Biochemist: The target is a Stenotrophomonas protein containing a pili assembly chaperone N-terminal domain. Its site comprises several strands and neighbouring loops.

Target: MALLLAGCAGASQALELRPTTLQLQPGQTQAELWLVNDQPSPWQGRILVHQWDQSSGRDRLRPTTAIVASPALPHLPAGARQRVRLVLPAALHAPGEQAFRVLIEPSDPRLPRYSLPLFISPQRTVASALSAQLGARGATPCLRLHNPGSHRARLQDLAFVAAGGARQLLQPGLSGYVLPGATVCWGLPERADGYAGGRFQARRDGTAAEDLGPIAAGASAGL

Starting 64-residue minibinder: MKLIKRVEAGNYVLELKFKKNSAEIIAYPKNGDGYIIIDPPYRKISKEEAEKYFEKMVKEFEKQ

Predicted complex (target, then binder):
């Protein structure tokens, strides 16, 4: 009887989101997000938008009114789809891409919460090489990356190539984003060589792997 | 948070990250840009519970 535990069966239902990244080009005032409820029970919740920055060296979200969701309180019957418009009511004037996260919070606290990125493109996009340095937080080494460009950098398959040529895959798959103008400090495992004389590699924005440059140990102090 | 598992599911890669009593799932396309963060329903979750929840999420994404 008690072993039938019927309450466990429904806790994992995923809402399908299309697309997985929202983008506003110059002059566009809205983006569309589709929520798809292919489950046998209704879904309802709220849509929030937060500004996304990395000014502290790591991701930070802050509430904002710069982007408005319509509807803000979607209700999806079983099998239904709902378009959510993400509206930019007043133009933003920034030299680089602006970043936000769209938060999707179900009314039922037993269901998962979702978030996905929204970007607003600048009038002119300038991709630039990242600046890589070895940093530290206390005794823990980090890869300090600075993005001087006006477009986000999405890194995958972060790897280290030692001075002797041996390659270590540090982060298979998605390593993270470096937003325009930001500097991040991504934690690294300790190594006997202290990363001296080596270089980092990653795939940037879906391209082939590229070098992020050699790293001088002395340049890593004090992030 | 520490990466515990990575699984390909349909057109996505799912990653389970865990630290102490907190879990986070990241789903991203195998090809393309972007990612979705999926927070499990409970803010306090054991590693074993998080892995079980992750397996359910993988099955859901395999349907997509």
């Amino acid at each position: 009887m008690a072993l039938l535990l019927a309450g466990c069966a429904g806790a994992s239902q995923a809402l399908e989101l299309r697309p997985t990244t929202l983008q506003l080009q110059p002059g566009q005032t809205q983006a569309e997000l589709w929520l798809v409820n292919d489950q046998p029970s209704p879904w309802q919740g709220r849509i929030l938008v937060h500004q996304w920055d990395q000014s502290s060296g790591r991701d930070r979200l802050r509430p904002t009114t710069a982007i408005v969701a319509s509807p803000a309180l979607p209700h999806l019957p079983a099998g239904a789809r709902q378009r959510v418009r993400l509206v930019l009511p007043a133009a933003l004037h920034a030299p680089g891409e602006q970043a936000f996260r769209v938060l999707i919070e179900p009314s039922d606290p037993r269901l998962p919460r979702y978030s996905l990125p929204l970007f607003i493109s600048p009038q002119r996009t300038v991709a630039s090489a990242l600046s890589a340095q070895l940093g530290a937080r206390g005794a823990t080494p980090c890869l300090r990356l600075h993005n001087p460009g006006s477009h986000r950098a999405r890194l995958q398959d972060l790897a280290f190539v030692a001075a002797g040529g041996a390659r270590q895959l540090l982060q298979p798959g998605l390593s993270g984003y470096v937003l325009p103008g930001a500097t991040v400090c991504w934690g690294l495992p300790e190594r006997a060589d202290g990363y001296a004389g080596g270089r980092f590699q990653a795939r940037r924005d879906g391209t082939a792997a590229e070098d992020l440059g050699p790293i001088a140990a002395g340049a890593s102090a004090g992030l | 948070m520490k990466l515990i598992k990575r699984v390909e599911a349909g057109n996505y890669v799912l990653e389970l990250k865990f630290k102490k009593n907190s879990a986070e799932i990241i789903a991203y396309p195998k090809n393309g840009d972007g990612y979705i963060i999926i927070d499990p329903p409970y803010r306090k979750i054991s590693k074993e519970e998080a892995e079980k929840y992750f397996e359910k999420m993988v099955k859901e994404f395999e349907k997509q």

Structural biologist: All structures and binding effects here are computed, not measured. The binder's fourth strand pairs with the target backbone at R113 and S115. The loop before it meets target R101, R152, R154 and Y177, while the binder's helix lies beside target S12 and A14.

Biochemist: Does the binder mutation P41Y raise, lower or preserve binding?

Structural biologist: It sharply lowers predicted binding. The loop proline rests against target R110 and L111, whereas tyrosine only grazes P109, R110 and R113. A compact, rigid ring probably fits this turn better.

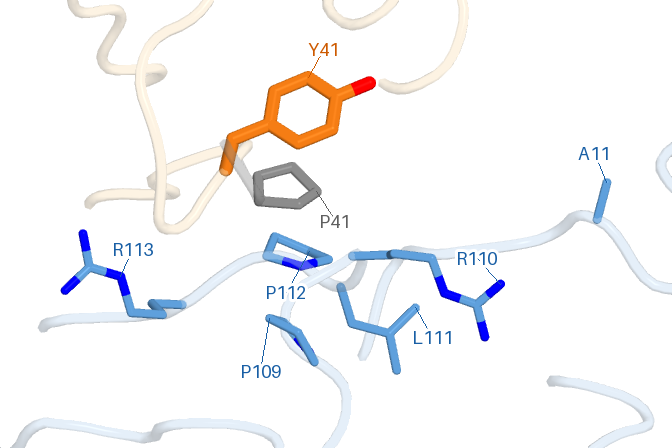
P41Y near target R110, L111 and R113, with the old side chain gray, the new one orange and target residues blue. Here and below, any dashes link polar atoms that lie close in one sampled model; the text goes by what most predictions agree on, which may be fewer bonds.

Biochemist: How would you characterise Y53I?

Structural biologist: Unfavourable: modelled binding suffers. This helix tyrosine reaches target S12, but isoleucine makes no lasting contact, perhaps because it is shorter. Binder I37 also loses its contact with target R101.

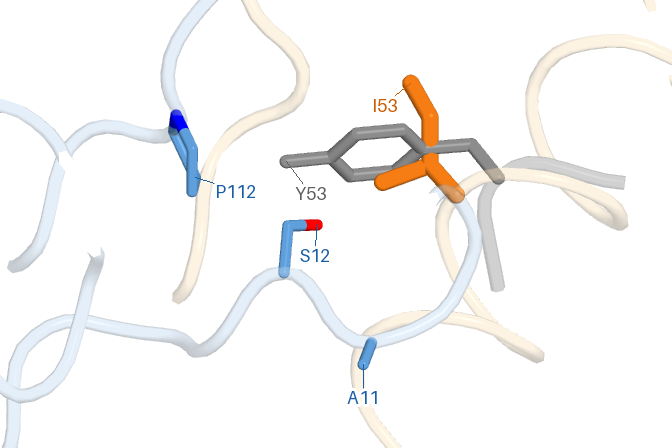
Y53I beside target A11, S12 and P112.

Biochemist: Gain, loss or no change from P40L?

Structural biologist: A predicted loss. Just past the fourth strand, the proline's backbone hydrogen-bonds to target R113, and leucine loses that bond. Proline's restricted geometry may hold the backbone in position.

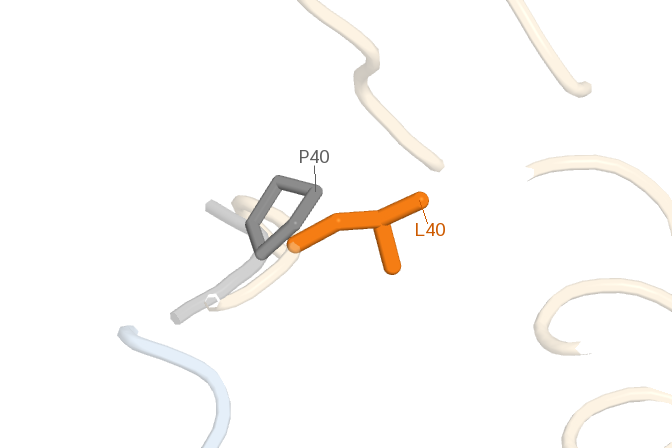
P40L, with no target residue close enough to draw.

Biochemist: Should G32I go into affinity maturation?

Structural biologist: No; it is expected to undermine binding. The loop glycine's backbone hydrogen bond to target R154 disappears, and isoleucine offers nothing in exchange. Glycine may allow a bend that a branched residue resists.

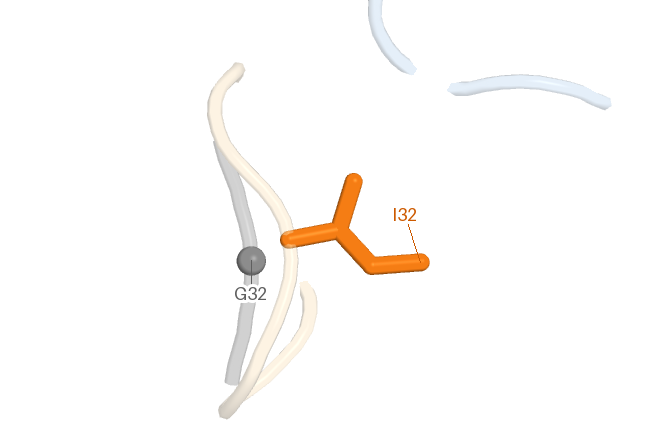
G32I, with no target residue within drawing range.

Biochemist: Is the R6S mutant better, worse or the same as the running best?

Structural biologist: About the same, by prediction. Serine gives up the first-strand arginine's contacts with target P172 and G173, suggesting that they contribute little. The starting design remains the running best.

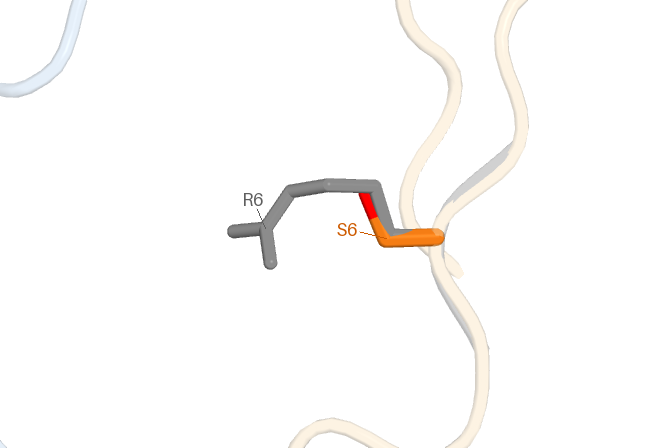
R6S, with the old binder overlaid on the new pose.

Biochemist: Does P29H+I38T make the binder stickier?

Structural biologist: No, far less sticky in the model. Third-strand P29 only brushes target T20, and histidine finds no stable partner. Fourth-strand I38 sits against target P112 and Y114, while the smaller, polar threonine merely skims Y114 and S115. The binder shifts, and its G34 loses backbone bonds to target T21 and R154. Lost hydrophobic contact is a plausible cause, but the two mutations cannot be separated.

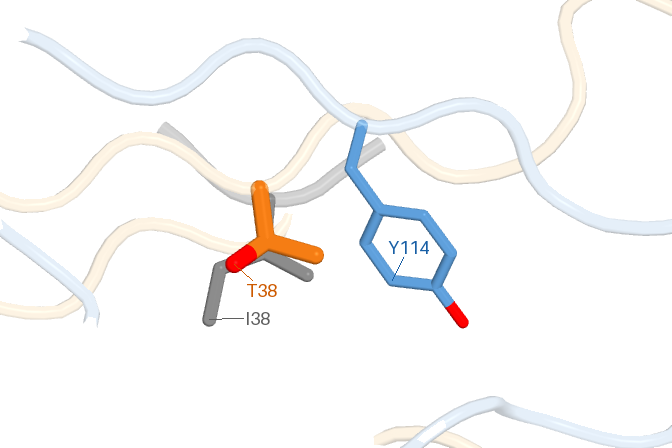
I38T beside target Y114, with the old binder overlaid on the new pose.

Biochemist: Does Y42P raise, lower or preserve binding?

Structural biologist: It raises predicted binding and is carried forward. The loop tyrosine hardly reaches target R110, and proline has no persistent contact. Binder Y28 and G34 even lose hydrogen bonds to target L174 and Y177, respectively. The contacts don't explain the gain, though proline might stiffen the loop.

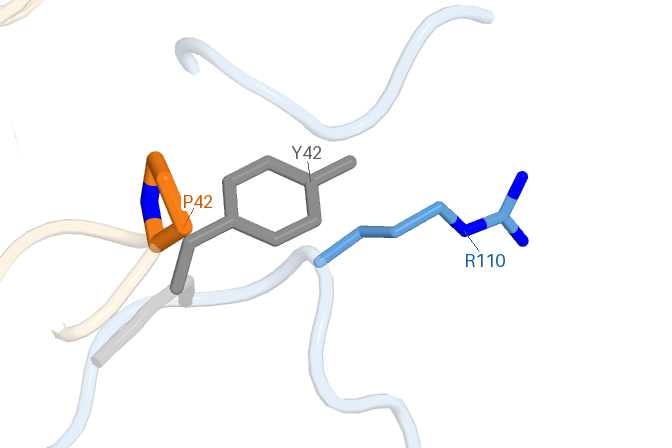
Y42P near target R110.

Biochemist: What is the effect of D33A+P41N?

Structural biologist: Very unfavourable: computed binding falls steeply. In the running best, the backbone of binder D33 bonds to target T20; alanine's bonds to T21, and the binder repositions. Neither proline nor asparagine at binder position 41 holds a contact here. Removing a negative charge near target arginines could hurt, as could loosening the proline loop, but neither is isolated.

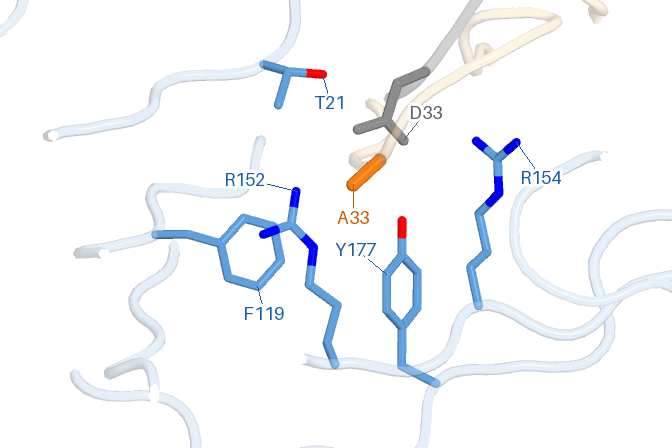
D33A among target T21, R152, R154 and Y177.

Biochemist: Gain, loss or no change from E60F?

Structural biologist: A predicted gain, so it joins Y42P. The helix glutamate has no firm partner in the running best, whereas phenylalanine lies against target A14, L15 and E16. Its broad ring probably buries nonpolar surface there. Binder Y53 also picks up target P112, and binder D39 and R43 settle against target R113.

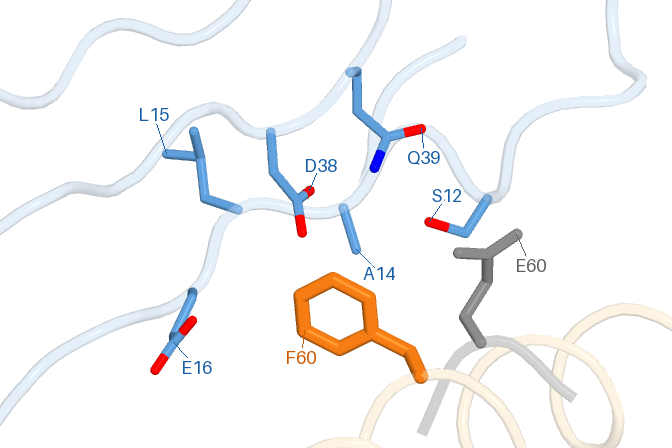
E60F beside target A14, L15 and E16.

Biochemist: Does I38W belong in affinity maturation?

Structural biologist: No; it is predicted to weaken binding severely. Tryptophan keeps this strand position's contacts with target P112 and Y114 and adds R113, but binder P41 loses its hold on target L111 and P112. The bulky ring may push the adjoining loop away, so touching more residues need not mean fitting better.

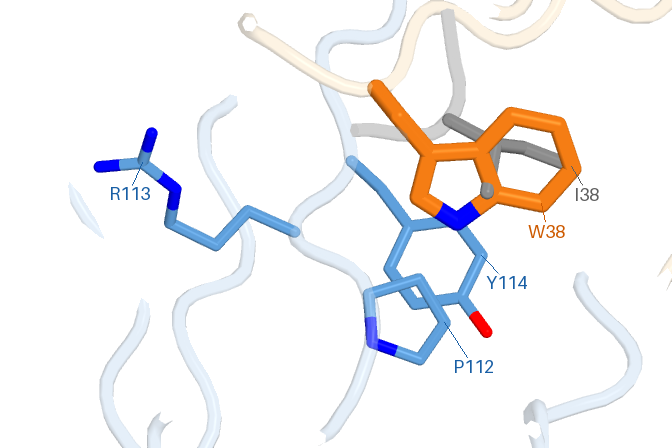
I38W with target P112, R113 and Y114.

Biochemist: Is the I26T mutant better, worse or the same as the running best?

Structural biologist: Much the same in predicted binding, and it is not kept. Either side chain on the third strand only grazes target L174, so polarity seems to matter little at this fringe.

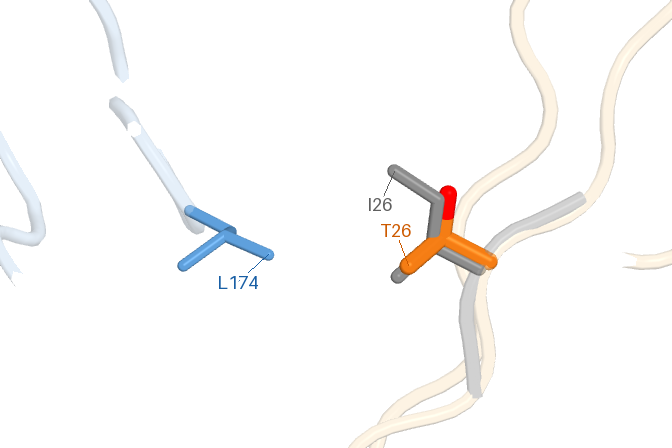
I26T near target L174.

Biochemist: Does D39E+Q64R make the binder stickier?

Structural biologist: Yes, stickier by prediction, and both are carried forward. Glutamate preserves the aspartate's strand pairing and salt bridge with target R113. At the binder's end, glutamine simply leans on target E16, while arginine forms salt bridges with E16 and D38. That charge match is an appealing explanation, although neither mutation can be credited alone.

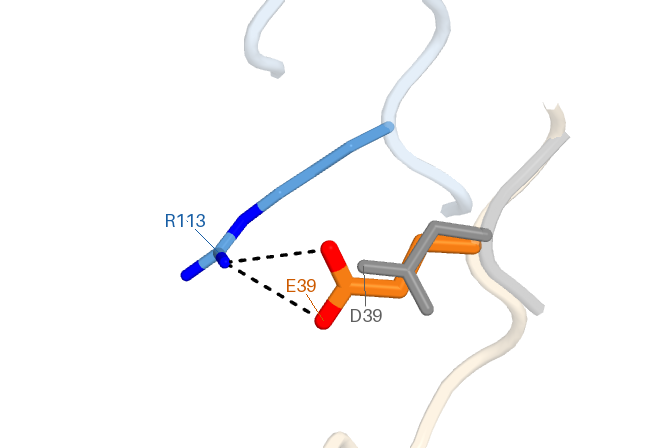
D39E beside target R113.

Biochemist: Does K56R raise, lower or preserve binding?

Structural biologist: It preserves modelled binding, leaving the running best unchanged. The helix lysine brushes target A11, and arginine brushes G10 and S12. Both are positive, and neither engages closely.

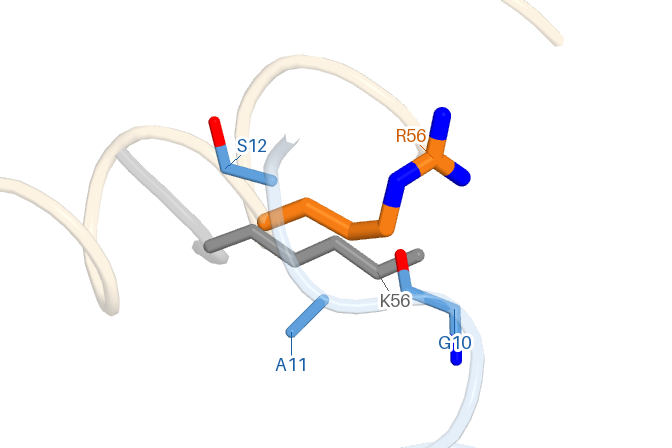
K56R near target G10, A11 and S12.

Biochemist: How would you characterise E15I+G34L?

Structural biologist: Strongly unfavourable for predicted binding. On the second strand, isoleucine retains contact with target G173 but cannot make glutamate's hydrogen bond to the L174 backbone. Leucine trades the loop glycine's backbone bonds to target R154 and Y177 for contact with T20 and T21. The binder moves, and its D33 loses a salt bridge to target R152. Nonpolar contact seems a poor substitute for these bonds, though either mutation could be responsible.

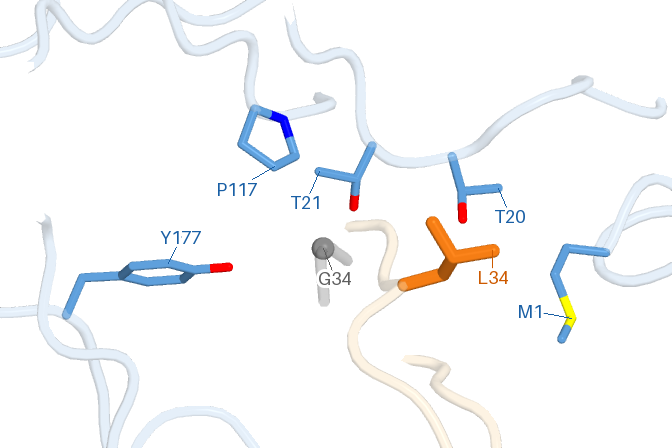
G34L among target T20, T21, P117 and Y177.

Biochemist: Gain, loss or no change from D33E+I36M?

Structural biologist: Essentially no predicted change, so neither is kept. In the loop, glutamate retains the salt bridge to target R152 and still touches R154, but loses the R154 salt bridge and the Y177 hydrogen bond. On the fourth strand, methionine keeps target L17 while giving up T20 and Y114. Conserving charge and hydrophobicity may suffice, although the mutations could mask each other.

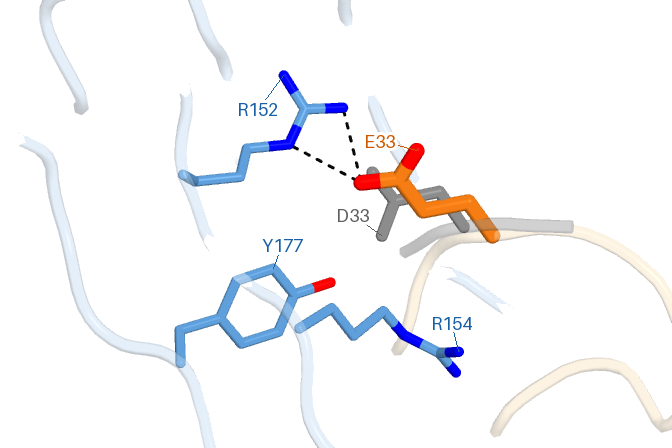
D33E with target R152, R154 and Y177.

Biochemist: Which design is best overall?

Structural biologist: The one carrying D39E+Y42P+E60F+Q64R, which is predicted to bind far better than the start.

Its sequence: MKLIKRVEAGNYVLELKFKKNSAEIIAYPKNGDGYIIIEPPPRKISKEEAEKYFEKMVKFFEKR

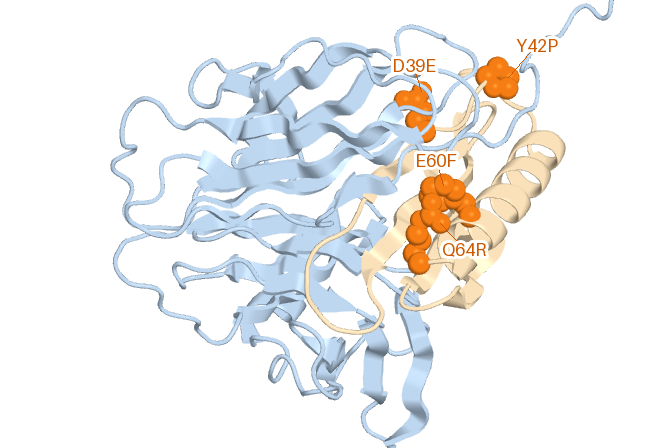
The final complex, with the target pale blue, the binder pale orange and the D39E+Y42P+E60F+Q64R side chains as orange spheres.

Biochemist: What does this target want from a binder?

Structural biologist: The predictions favour a strand that pairs with target S115 and R113 through binder positions 37 and 39. It carries a hydrophobic residue at 36, isoleucine at 38 against target P112 and Y114, and an acid at 39. In the preceding loop, they favour glycines at 32 and 34 for backbone hydrogen bonds and an acid at 33 facing target R152 and R154. Binder Y35 lies against target R101, L174 and Y177, though no mutant tests it, and binder E15 bonds to the target's L174 backbone.

Beyond the strand, the favoured binder has prolines at 40 through 42, aromatic rings at 53 and 60, and possibly arginine at 64 for target E16 and D38. Binder positions 6, 26 and 56 look tolerant. The predictions argue against replacing the loop prolines, putting bulky residues in place of the loop glycines, or making position 38 much larger; with less certainty, they also discourage a small polar residue at 38 and removing the acids at 15 and 33.